# Reshaping an antibody against a CopG family regulator

Our target was a CopG family transcriptional regulator from Caulobacteraceae, possibly a single domain of it: MNLSMRLPRWAHKQMKAEARAAGRTAADLYGEAVTHFLQEDAPRFRKFLLTGPSSSPSVTLALPKATVARVRELADECDMVISDIIYTAVLVHLGEVQPQALAKAA

Our starting binder was an antibody Fv: VH: EVQLVESGGGLVQPGGSLRLSCAASGFPKPLLNVHWVRQAPGKGLEWVAYILVVIGRTSYADSVKGRFTISADTSKNTAYLQMNSLRAEDTAVYYCARFLTRYVRIGGKRSLKLTPYWGQGTLVTVSS VL: DIQMTQSPSSLSASVGDRVTITCRASQSISDYFAWYQQKPGKAPKLLIYSATRLESGVPSRFSGSRSGTDFTLTISSLQPEDFATYYCQQFYSVSVTFGQGTKVEIK

Modelled complex:
Amino acid sequence: MNLSMRLPRWAHKQMKAEARAAGRTAADLYGEAVTHFLQEDAPRFRKFLLTGPSSSPSVTLALPKATVARVRELADECDMVISDIIYTAVLVHLGEVQPQALAKAA
Amino acid sequence: EVQLVESGGGLVQPGGSLRLSCAASGFPKPLLNVHWVRQAPGKGLEWVAYILVVIGRTSYADSVKGRFTISADTSKNTAYLQMNSLRAEDTAVYYCARFLTRYVRIGGKRSLKLTPYWGQGTLVTVSS
Amino acid sequence: DIQMTQSPSSLSASVGDRVTITCRASQSISDYFAWYQQKPGKAPKLLIYSATRLESGVPSRFSGSRSGTDFTLTISSLQPEDFATYYCQQFYSVSVTFGQGTKVEIK
């Protein structure tokens, strides 16, 4: 399933490079990053997501239908933005954001 | 090629102020998280401050809370440590650092792999 | 903040000795724990991440172990280049605190 969103060029380039180095498609790696975040990190935080810069270029991501359904379900349940969920998942995957740093600030 | 470079250290009197800079270069990505860690002469490493730049989330060690302020300018790829009300105990080499964490599989278990980046440090001396 | 209590603060040893350094966390931190080596005038160098995993390029004489909140760095046969100061660090929280350090000196 294709999803268009704003994503910083450096992040998309790094995801593509990592997928290529592992002999995988970028779609597979994005799906893994998002699925892992939903399973391991999102239940613990629920309120605190990152928003990508508005100047970021638009990219089209091919994600598994089940993964998109889970993202939409979380977004609805917790009043979140789909693109913020995906952006945050990518930054956690790339090691730029420690998951514990996403805990709600007082 | 990847570098963190601290600057702004020097000699200052007790009660004075100093601003440190941490310039990041050679990273393929913008500066998103930064720590400051200090080491007094002959002493151990002491974590000082943290910022998650995207949302401005900060945290400080108790020893500097209320006196030090961490900030960043993503357009310059630079983080800052504003140090006010300096004391002799603040005398140290100040490092900026990034502690990147990525999930990995270790024996079938998911864990976090740490990849640290350190600058070379800048000396701050607080002395009469 | 999570306190990391490291011991001993210093030790003297000979080349070939087995050296053990310990660190205790004030709370559970899982395996979000690392060991560093530091030589004078240099930034710390990562030895062990995830409590037990050897960083690339680090000699196999270094090993780490964990039991609950107790963490151990072992050097099986000390070499001349291993005389340095060693630090533990937790990265469970964003306030990534360090132990006080252990200086390993020539006997």

HC and LC mark the antibody's heavy and light chains, each numbered sequentially; residues without a prefix belong to the target. Nothing here was measured: every structure and binding effect was a computational prediction.

Let's begin with the site. The first HC loop lay against Trp10 and Glu96, and the second against Phe48, Leu50, Val97 and Ala101. The third reached the helical residues Glu18, His36 and Asp41, along with the stretch from Val92 to Pro99, where a helix gave way to a loop. The LC leaned on Ala101. Each trial made replacements in the best design so far, the incumbent, and was compared with it.

## 1. HC R57Y/Y103W and LC Y92F/S93F

HC Arg57 touched Ala101 and hydrogen-bonded to the Ala103 backbone. HC Tyr103 lay against His36, Val92 and Pro99 and hydrogen-bonded to Asp41, while LC Tyr92 and LC Ser93 grazed Gln100 and Gln98, respectively. The calculation disfavored these aromatic replacements. The variant could not be placed reliably; lost hydrogen bonds may have mattered, but no single replacement could be blamed.

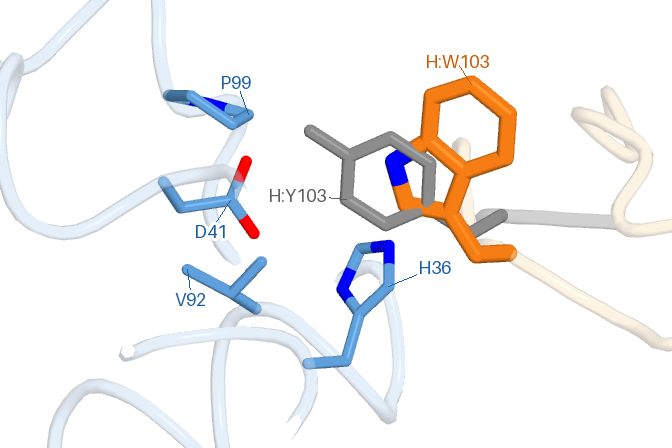
HC Y103W beside His36, Asp41, Val92 and Pro99, with the old side chain gray, the new one orange and target residues blue. Each close-up shows one of several predicted models, with close polar atoms joined by dashes; the text counts only contacts that most of the models share.

## 2. HC R102S/Y103L/R110L

Next to HC Tyr103, HC Arg102 formed a salt bridge with Glu18, bonded to the His93 backbone and touched Leu94 and Gly95. HC Arg110 hydrogen-bonded to His36. This set was disfavored, and its binding geometry was uncertain. Stripping positive charge from a loop facing acidic residues was a plausible cost.

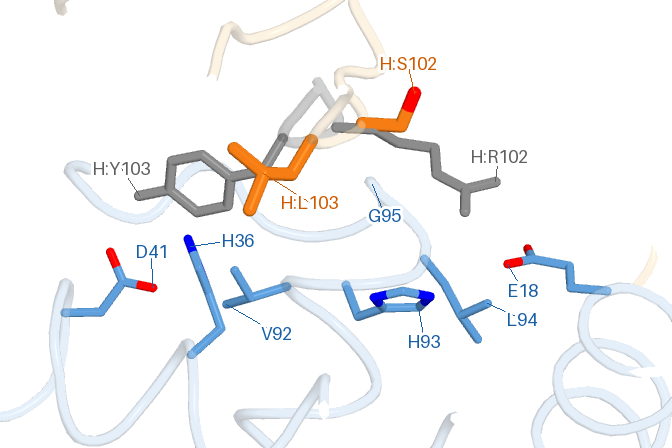
HC R102S/Y103L, laid onto the earlier design's pose, near Glu18, His36, Asp41 and His93.

## 3. HC Y103H

Here HC Tyr103, the partner of His36 and Asp41, was replaced alone. Histidine was disfavored by the calculation. No trustworthy complex emerged, so we can only suppose that the shorter side chain failed to match tyrosine's packing and reach.

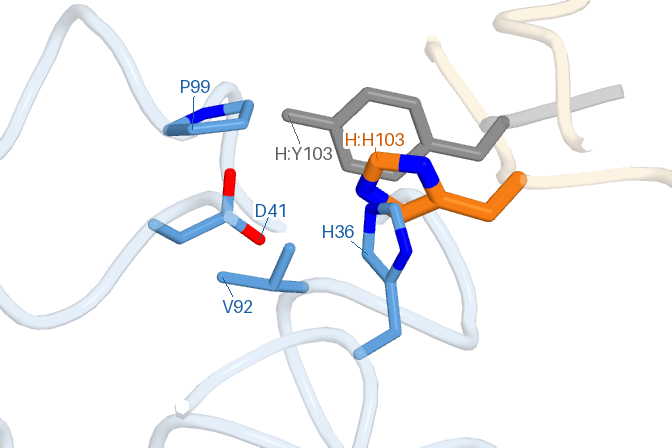
HC Y103H with His36, Asp41, Val92 and Pro99.

## 4. HC L100R and LC V94Y

HC Leu100 brushed Gly95 and Glu96, and LC Val94, in the third LC loop, rested on Ala101. The calculation favored the incumbent over this pair. Larger side chains may have crowded the target's loop, but there was no dependable structure to check.

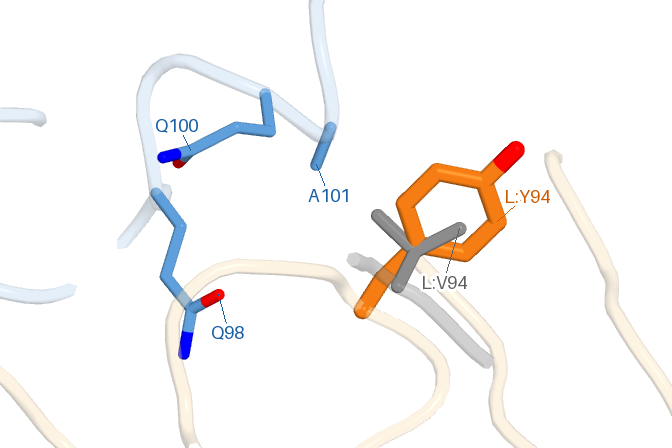
LC V94Y with Gln98, Gln100 and Ala101.

## 5. HC L52V

In the second HC loop, HC Leu52 sat against Val97 and Ala101. Valine was disfavored, leaving the complex poorly defined. Although also hydrophobic, it is shorter and branches closer to the backbone, so it perhaps fell short of this patch.

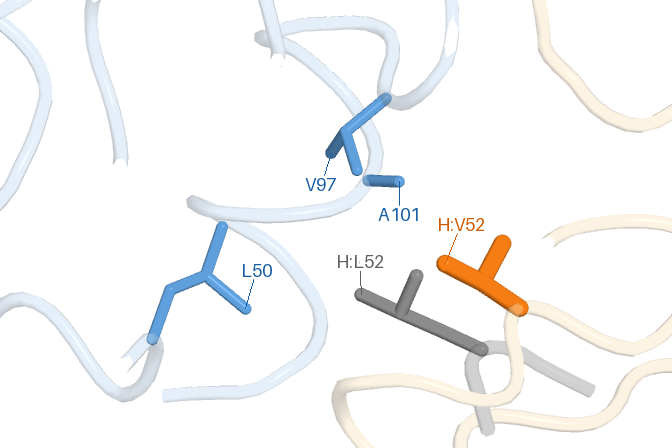
HC L52V with Leu50, Val97 and Ala101.

## 6. HC T101I

HC Thr101, in the third loop, only skimmed Val92, Gly95, Gln98 and Pro99. The calculation favored isoleucine, giving us a new incumbent. HC Ile101 settled against Gln98, although HC Tyr103 lost touch with Pro99. Isoleucine keeps threonine's branching while adding nonpolar surface, which probably filled the space better.

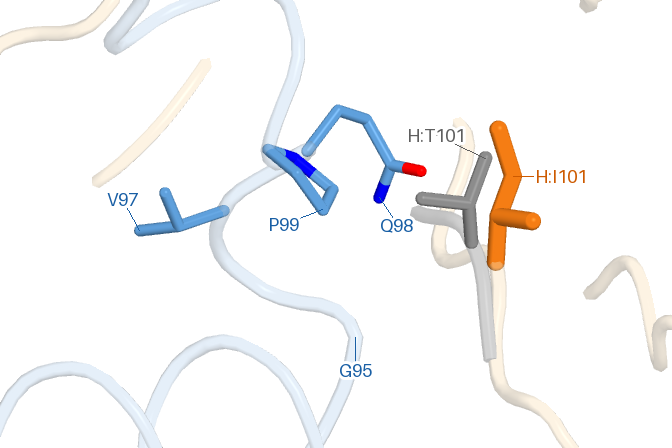
HC T101I with Gly95, Val97, Gln98 and Pro99.

## 7. HC K29S

Over in the first loop, HC Lys29 lay against Trp10, hydrogen-bonded to Gln14 and formed a salt bridge with Glu96. Serine was favored and carried forward. It kept the Trp10 contact and hydrogen-bonded to Glu96; HC Pro28 now met Gln14, while HC Arg102 left Gly95. A smaller residue may have let the loop sit closer, outweighing the lost salt bridge.

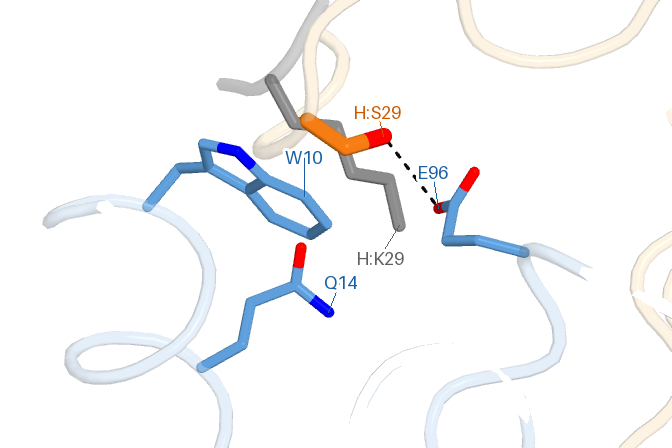
HC K29S with Trp10, Gln14 and Glu96.

## 8. HC S29A

HC Ser29 touched Trp10 and bonded to Glu96, and this replacement removed its hydroxyl. The calculation was essentially indifferent, so serine stayed. Alanine rested against both partners, HC Arg102 regained Gly95, and LC Val94 picked up Gln100. Small size apparently mattered more here than the hydrogen bond.

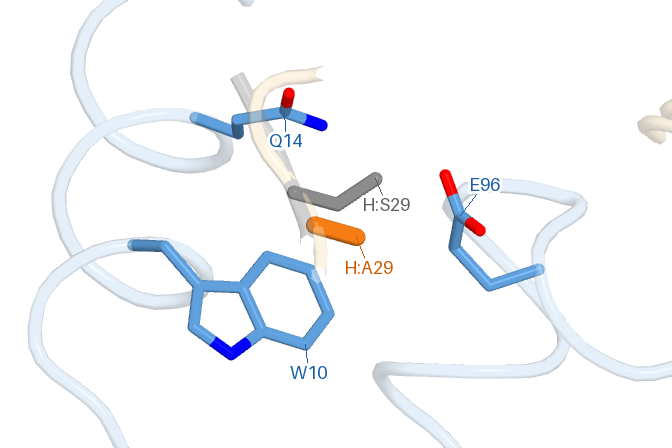
HC S29A with Trp10, Gln14 and Glu96.

## 9. HC Y103R and LC F33L

By now HC Tyr103 was touching only His36, and LC Phe33, in the first LC loop, had no stable target contact. Favored by the calculation, this pair entered the incumbent. HC Arg103 made a salt bridge with Asp41, HC Asn33 gained a hydrogen bond to Glu96, and LC Leu33 stayed out of contact. The charge pairing was the likeliest explanation, though an indirect LC effect could not be excluded.

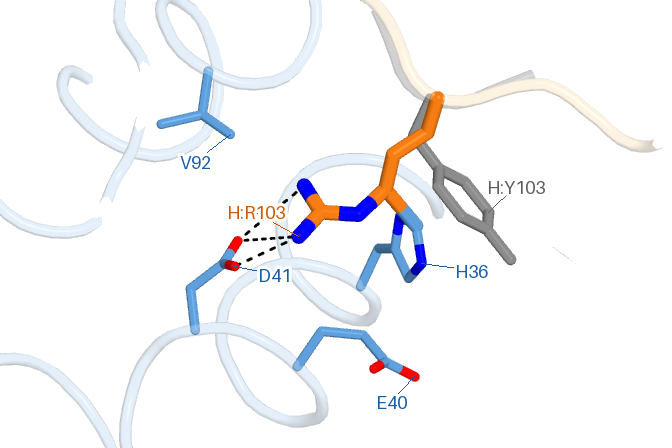
HC Y103R with His36, Glu40, Asp41 and Val92.

## 10. HC Y50S/R103F

HC Tyr50, in the second loop, rested on Ala101, and HC Arg103 paired with Asp41. The calculation disfavored replacing them. HC Phe103 lay against His36, Val92 and His93, with a backbone hydrogen bond to His93, but HC Ser50 had no lasting partner. Neighbors gained contacts with Leu91 and Ala101 and lost others with Glu96 and Val97. The new packing apparently did not repay the missing salt bridge and tyrosine ring.

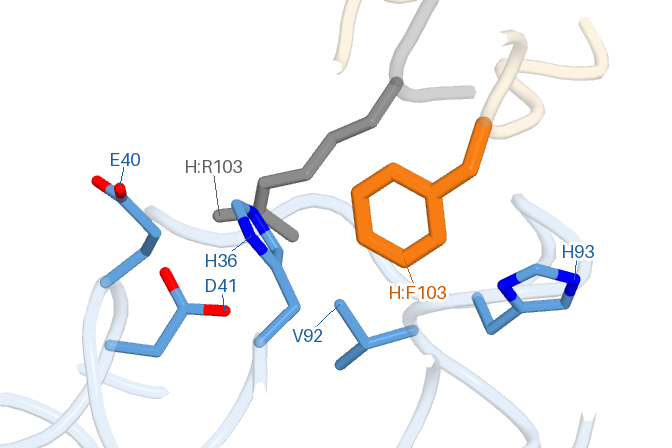
HC R103F with His36, Glu40, Asp41, Val92 and His93.

## 11. HC N33G/I55A/R57T/R102K

This trial spanned all three HC loops. HC Asn33 hydrogen-bonded to Glu96, HC Ile55 grazed Leu50, Ala101 and Leu102, and HC Arg57 bonded to the Ala101 backbone. HC Arg102 engaged Glu18, Leu94 and the His93 backbone.

The combination was favored, and all four replacements were kept. HC Lys102 preserved the Glu18 salt bridge and Leu94 contact, but HC Gly33 let go of the target, and HC Ala55 and HC Thr57 made only glancing contact. With hydrogen bonds lost, the contacts did not explain the gain.

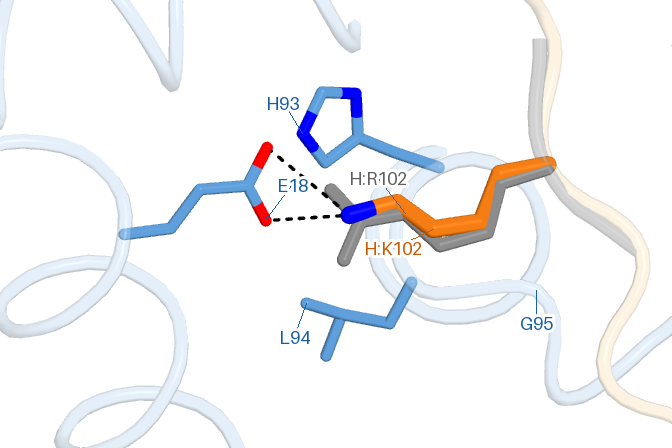
HC R102K with Glu18, His93, Leu94 and Gly95.

## 12. HC P30V

Back in the first loop, HC Pro30 lay against Trp10. The calculation strongly disfavored valine, which made no sustained target contact. Proline restricts the backbone and its ring packs well on aromatic side chains; both properties may have been missed.

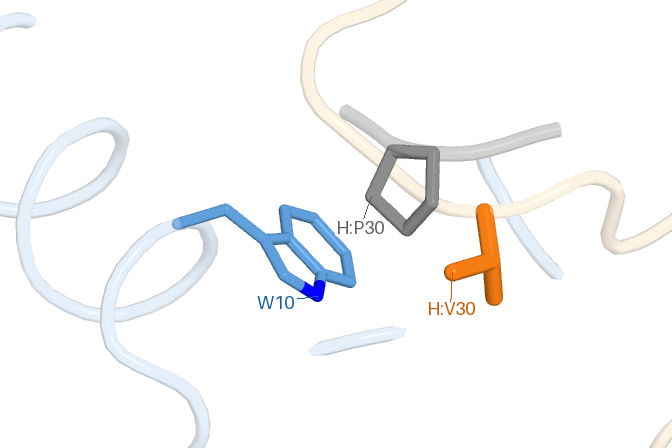
HC P30V with Trp10.

## 13. HC V54P/S59I/L100I

HC Val54 touched Leu50, HC Ser59 had no consistent target partner, and HC Leu100 now rested on Glu96. This variant was favored and became the incumbent. HC Pro54 retained Leu50, HC Ile59 remained unengaged, and HC Ile100 lay against Gly95. A stiffer second loop or a better fit at Gly95 might have helped, but their effects were not separated.

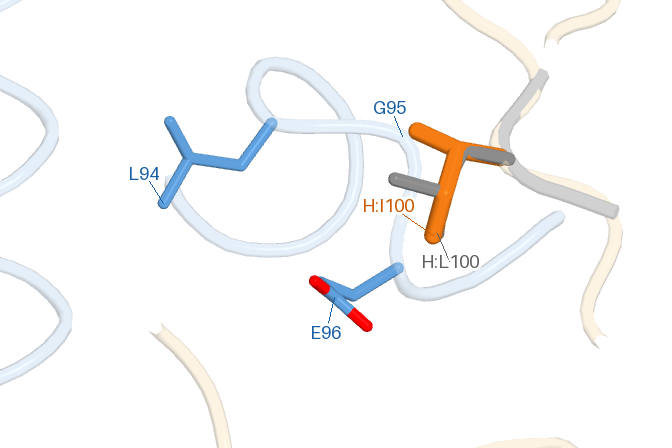
HC L100I with Leu94, Gly95 and Glu96.

## 14. HC P30W

HC Pro30, still against Trp10, was exchanged for a large aromatic residue. Tryptophan was disfavored by the calculation. It found no stable contact, and although HC Thr57 gained Lys104, HC Pro28 lost Gln14, HC Ser29 its bond to Glu96, and HC Arg103 its packing on His36. The bulk probably unsettled the wider interface.

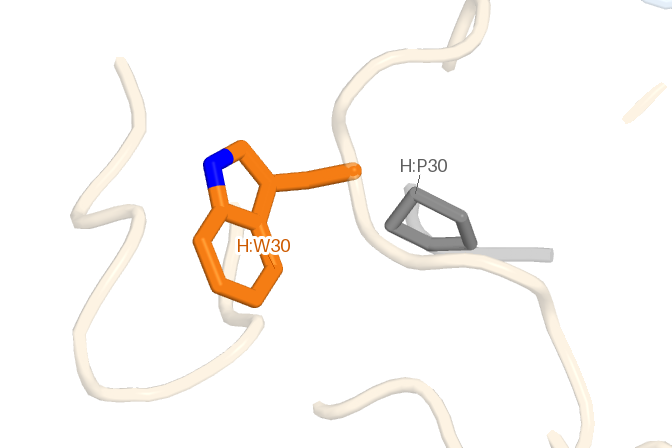
HC P30W, with the old binder laid onto the new pose and no target residue near enough to draw.

## 15. HC I100S/R103K and LC F91R/S93T

HC Ile100 touched Gly95, and HC Arg103 engaged His36 and Asp41; neither LC Phe91 nor LC Ser93 held the target steadily. The calculation disfavored the set. Yet HC Lys103 formed salt bridges with Glu40 and Asp41, and the LC Arg91 backbone bonded to Gln100. Those gains were perhaps outweighed by lost packing at Gly95 and His36, and by the loss of a hydrogen bond that HC Thr57 had by then made to the Ala101 backbone.

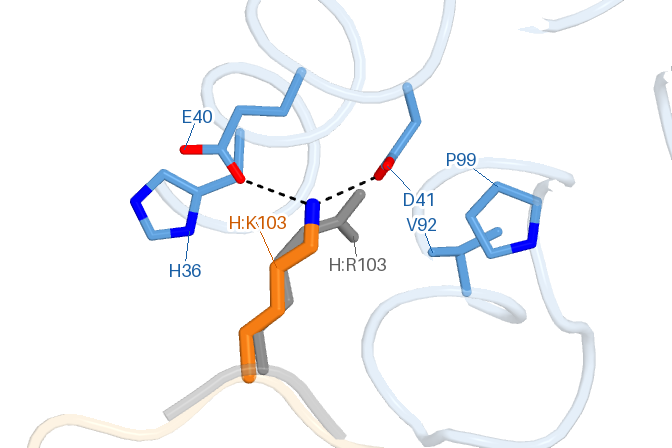
HC R103K with His36, Glu40, Asp41, Val92 and Pro99.

## 16. HC I100D

Here HC Ile100, resting on Gly95, was replaced alone. Aspartate was disfavored. Its negative charge sat close to Glu96, making repulsion a likely cause, along with lost packing. HC Thr57 also traded its Ala101 hydrogen bond for contacts with Lys104 and Ala105.

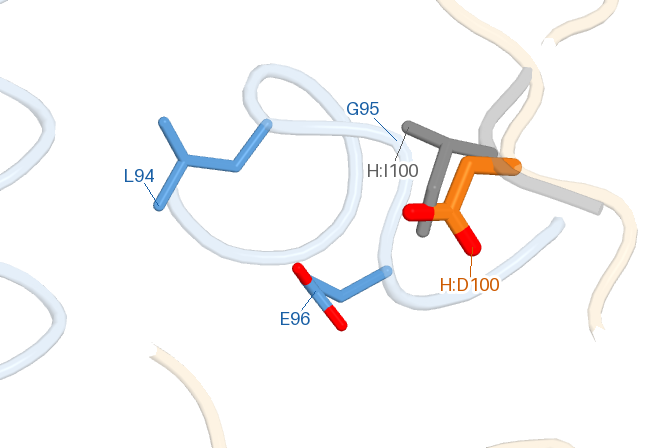
HC I100D with Leu94, Gly95 and Glu96.

## What the predictions favored

The overall best design came from trial 13: VH: EVQLVESGGGLVQPGGSLRLSCAASGFPSPLLGVHWVRQAPGKGLEWVAYILVPAGTTIYADSVKGRFTISADTSKNTAYLQMNSLRAEDTAVYYCARFIIKRVRIGGKRSLKLTPYWGQGTLVTVSS VL: DIQMTQSPSSLSASVGDRVTITCRASQSISDYLAWYQQKPGKAPKLLIYSATRLESGVPSRFSGSRSGTDFTLTISSLQPEDFATYYCQQFYSVSVTFGQGTKVEIK

It carried HC K29S/N33G/V54P/I55A/R57T/S59I/L100I/T101I/R102K/Y103R and LC F33L. The calculation favored it over the start by a wide margin, and its interface was predicted with confidence.

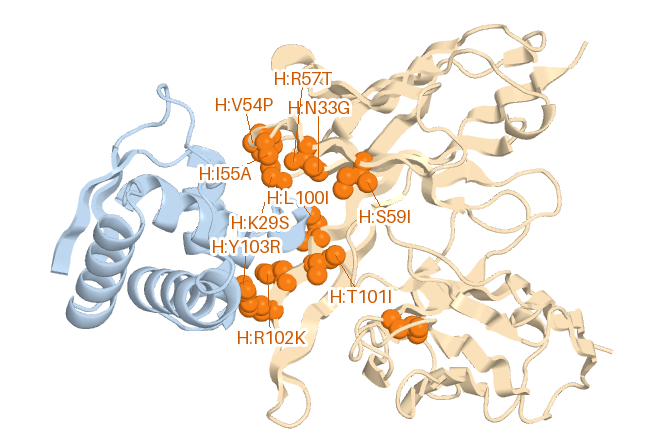
The final complex, with the target pale blue, the binder pale orange and side chains that differ from the start as orange spheres.

So what did this target want? The predictions favored positive side chains facing its acids: HC Arg98 at Glu96, HC Lys102 at Glu18, HC Arg103 at Asp41 and HC Arg110 at Glu40. Near Trp10, they favored HC Pro30 beside a small residue at HC position 29, with HC Leu32 completing the packing.

Along the target's loops, the favored side chains were largely hydrophobic. HC Ile100 and HC Ile101 covered Gly95 and Gln98, HC Tyr50 and HC Leu52 the patch around Val97 and Ala101, and HC Pro54 met Leu50. LC Val94 and the backbone of LC Tyr92 added contacts at Gln100.

The predictions argued against replacing HC Pro30, shortening HC Leu52 or putting an acid beside Glu96. Less certainly, because the replacements came in groups, they disfavored trading the third HC loop's positive charges for neutral side chains. And an extra salt bridge was no guarantee of better predicted binding when packing was lost alongside it.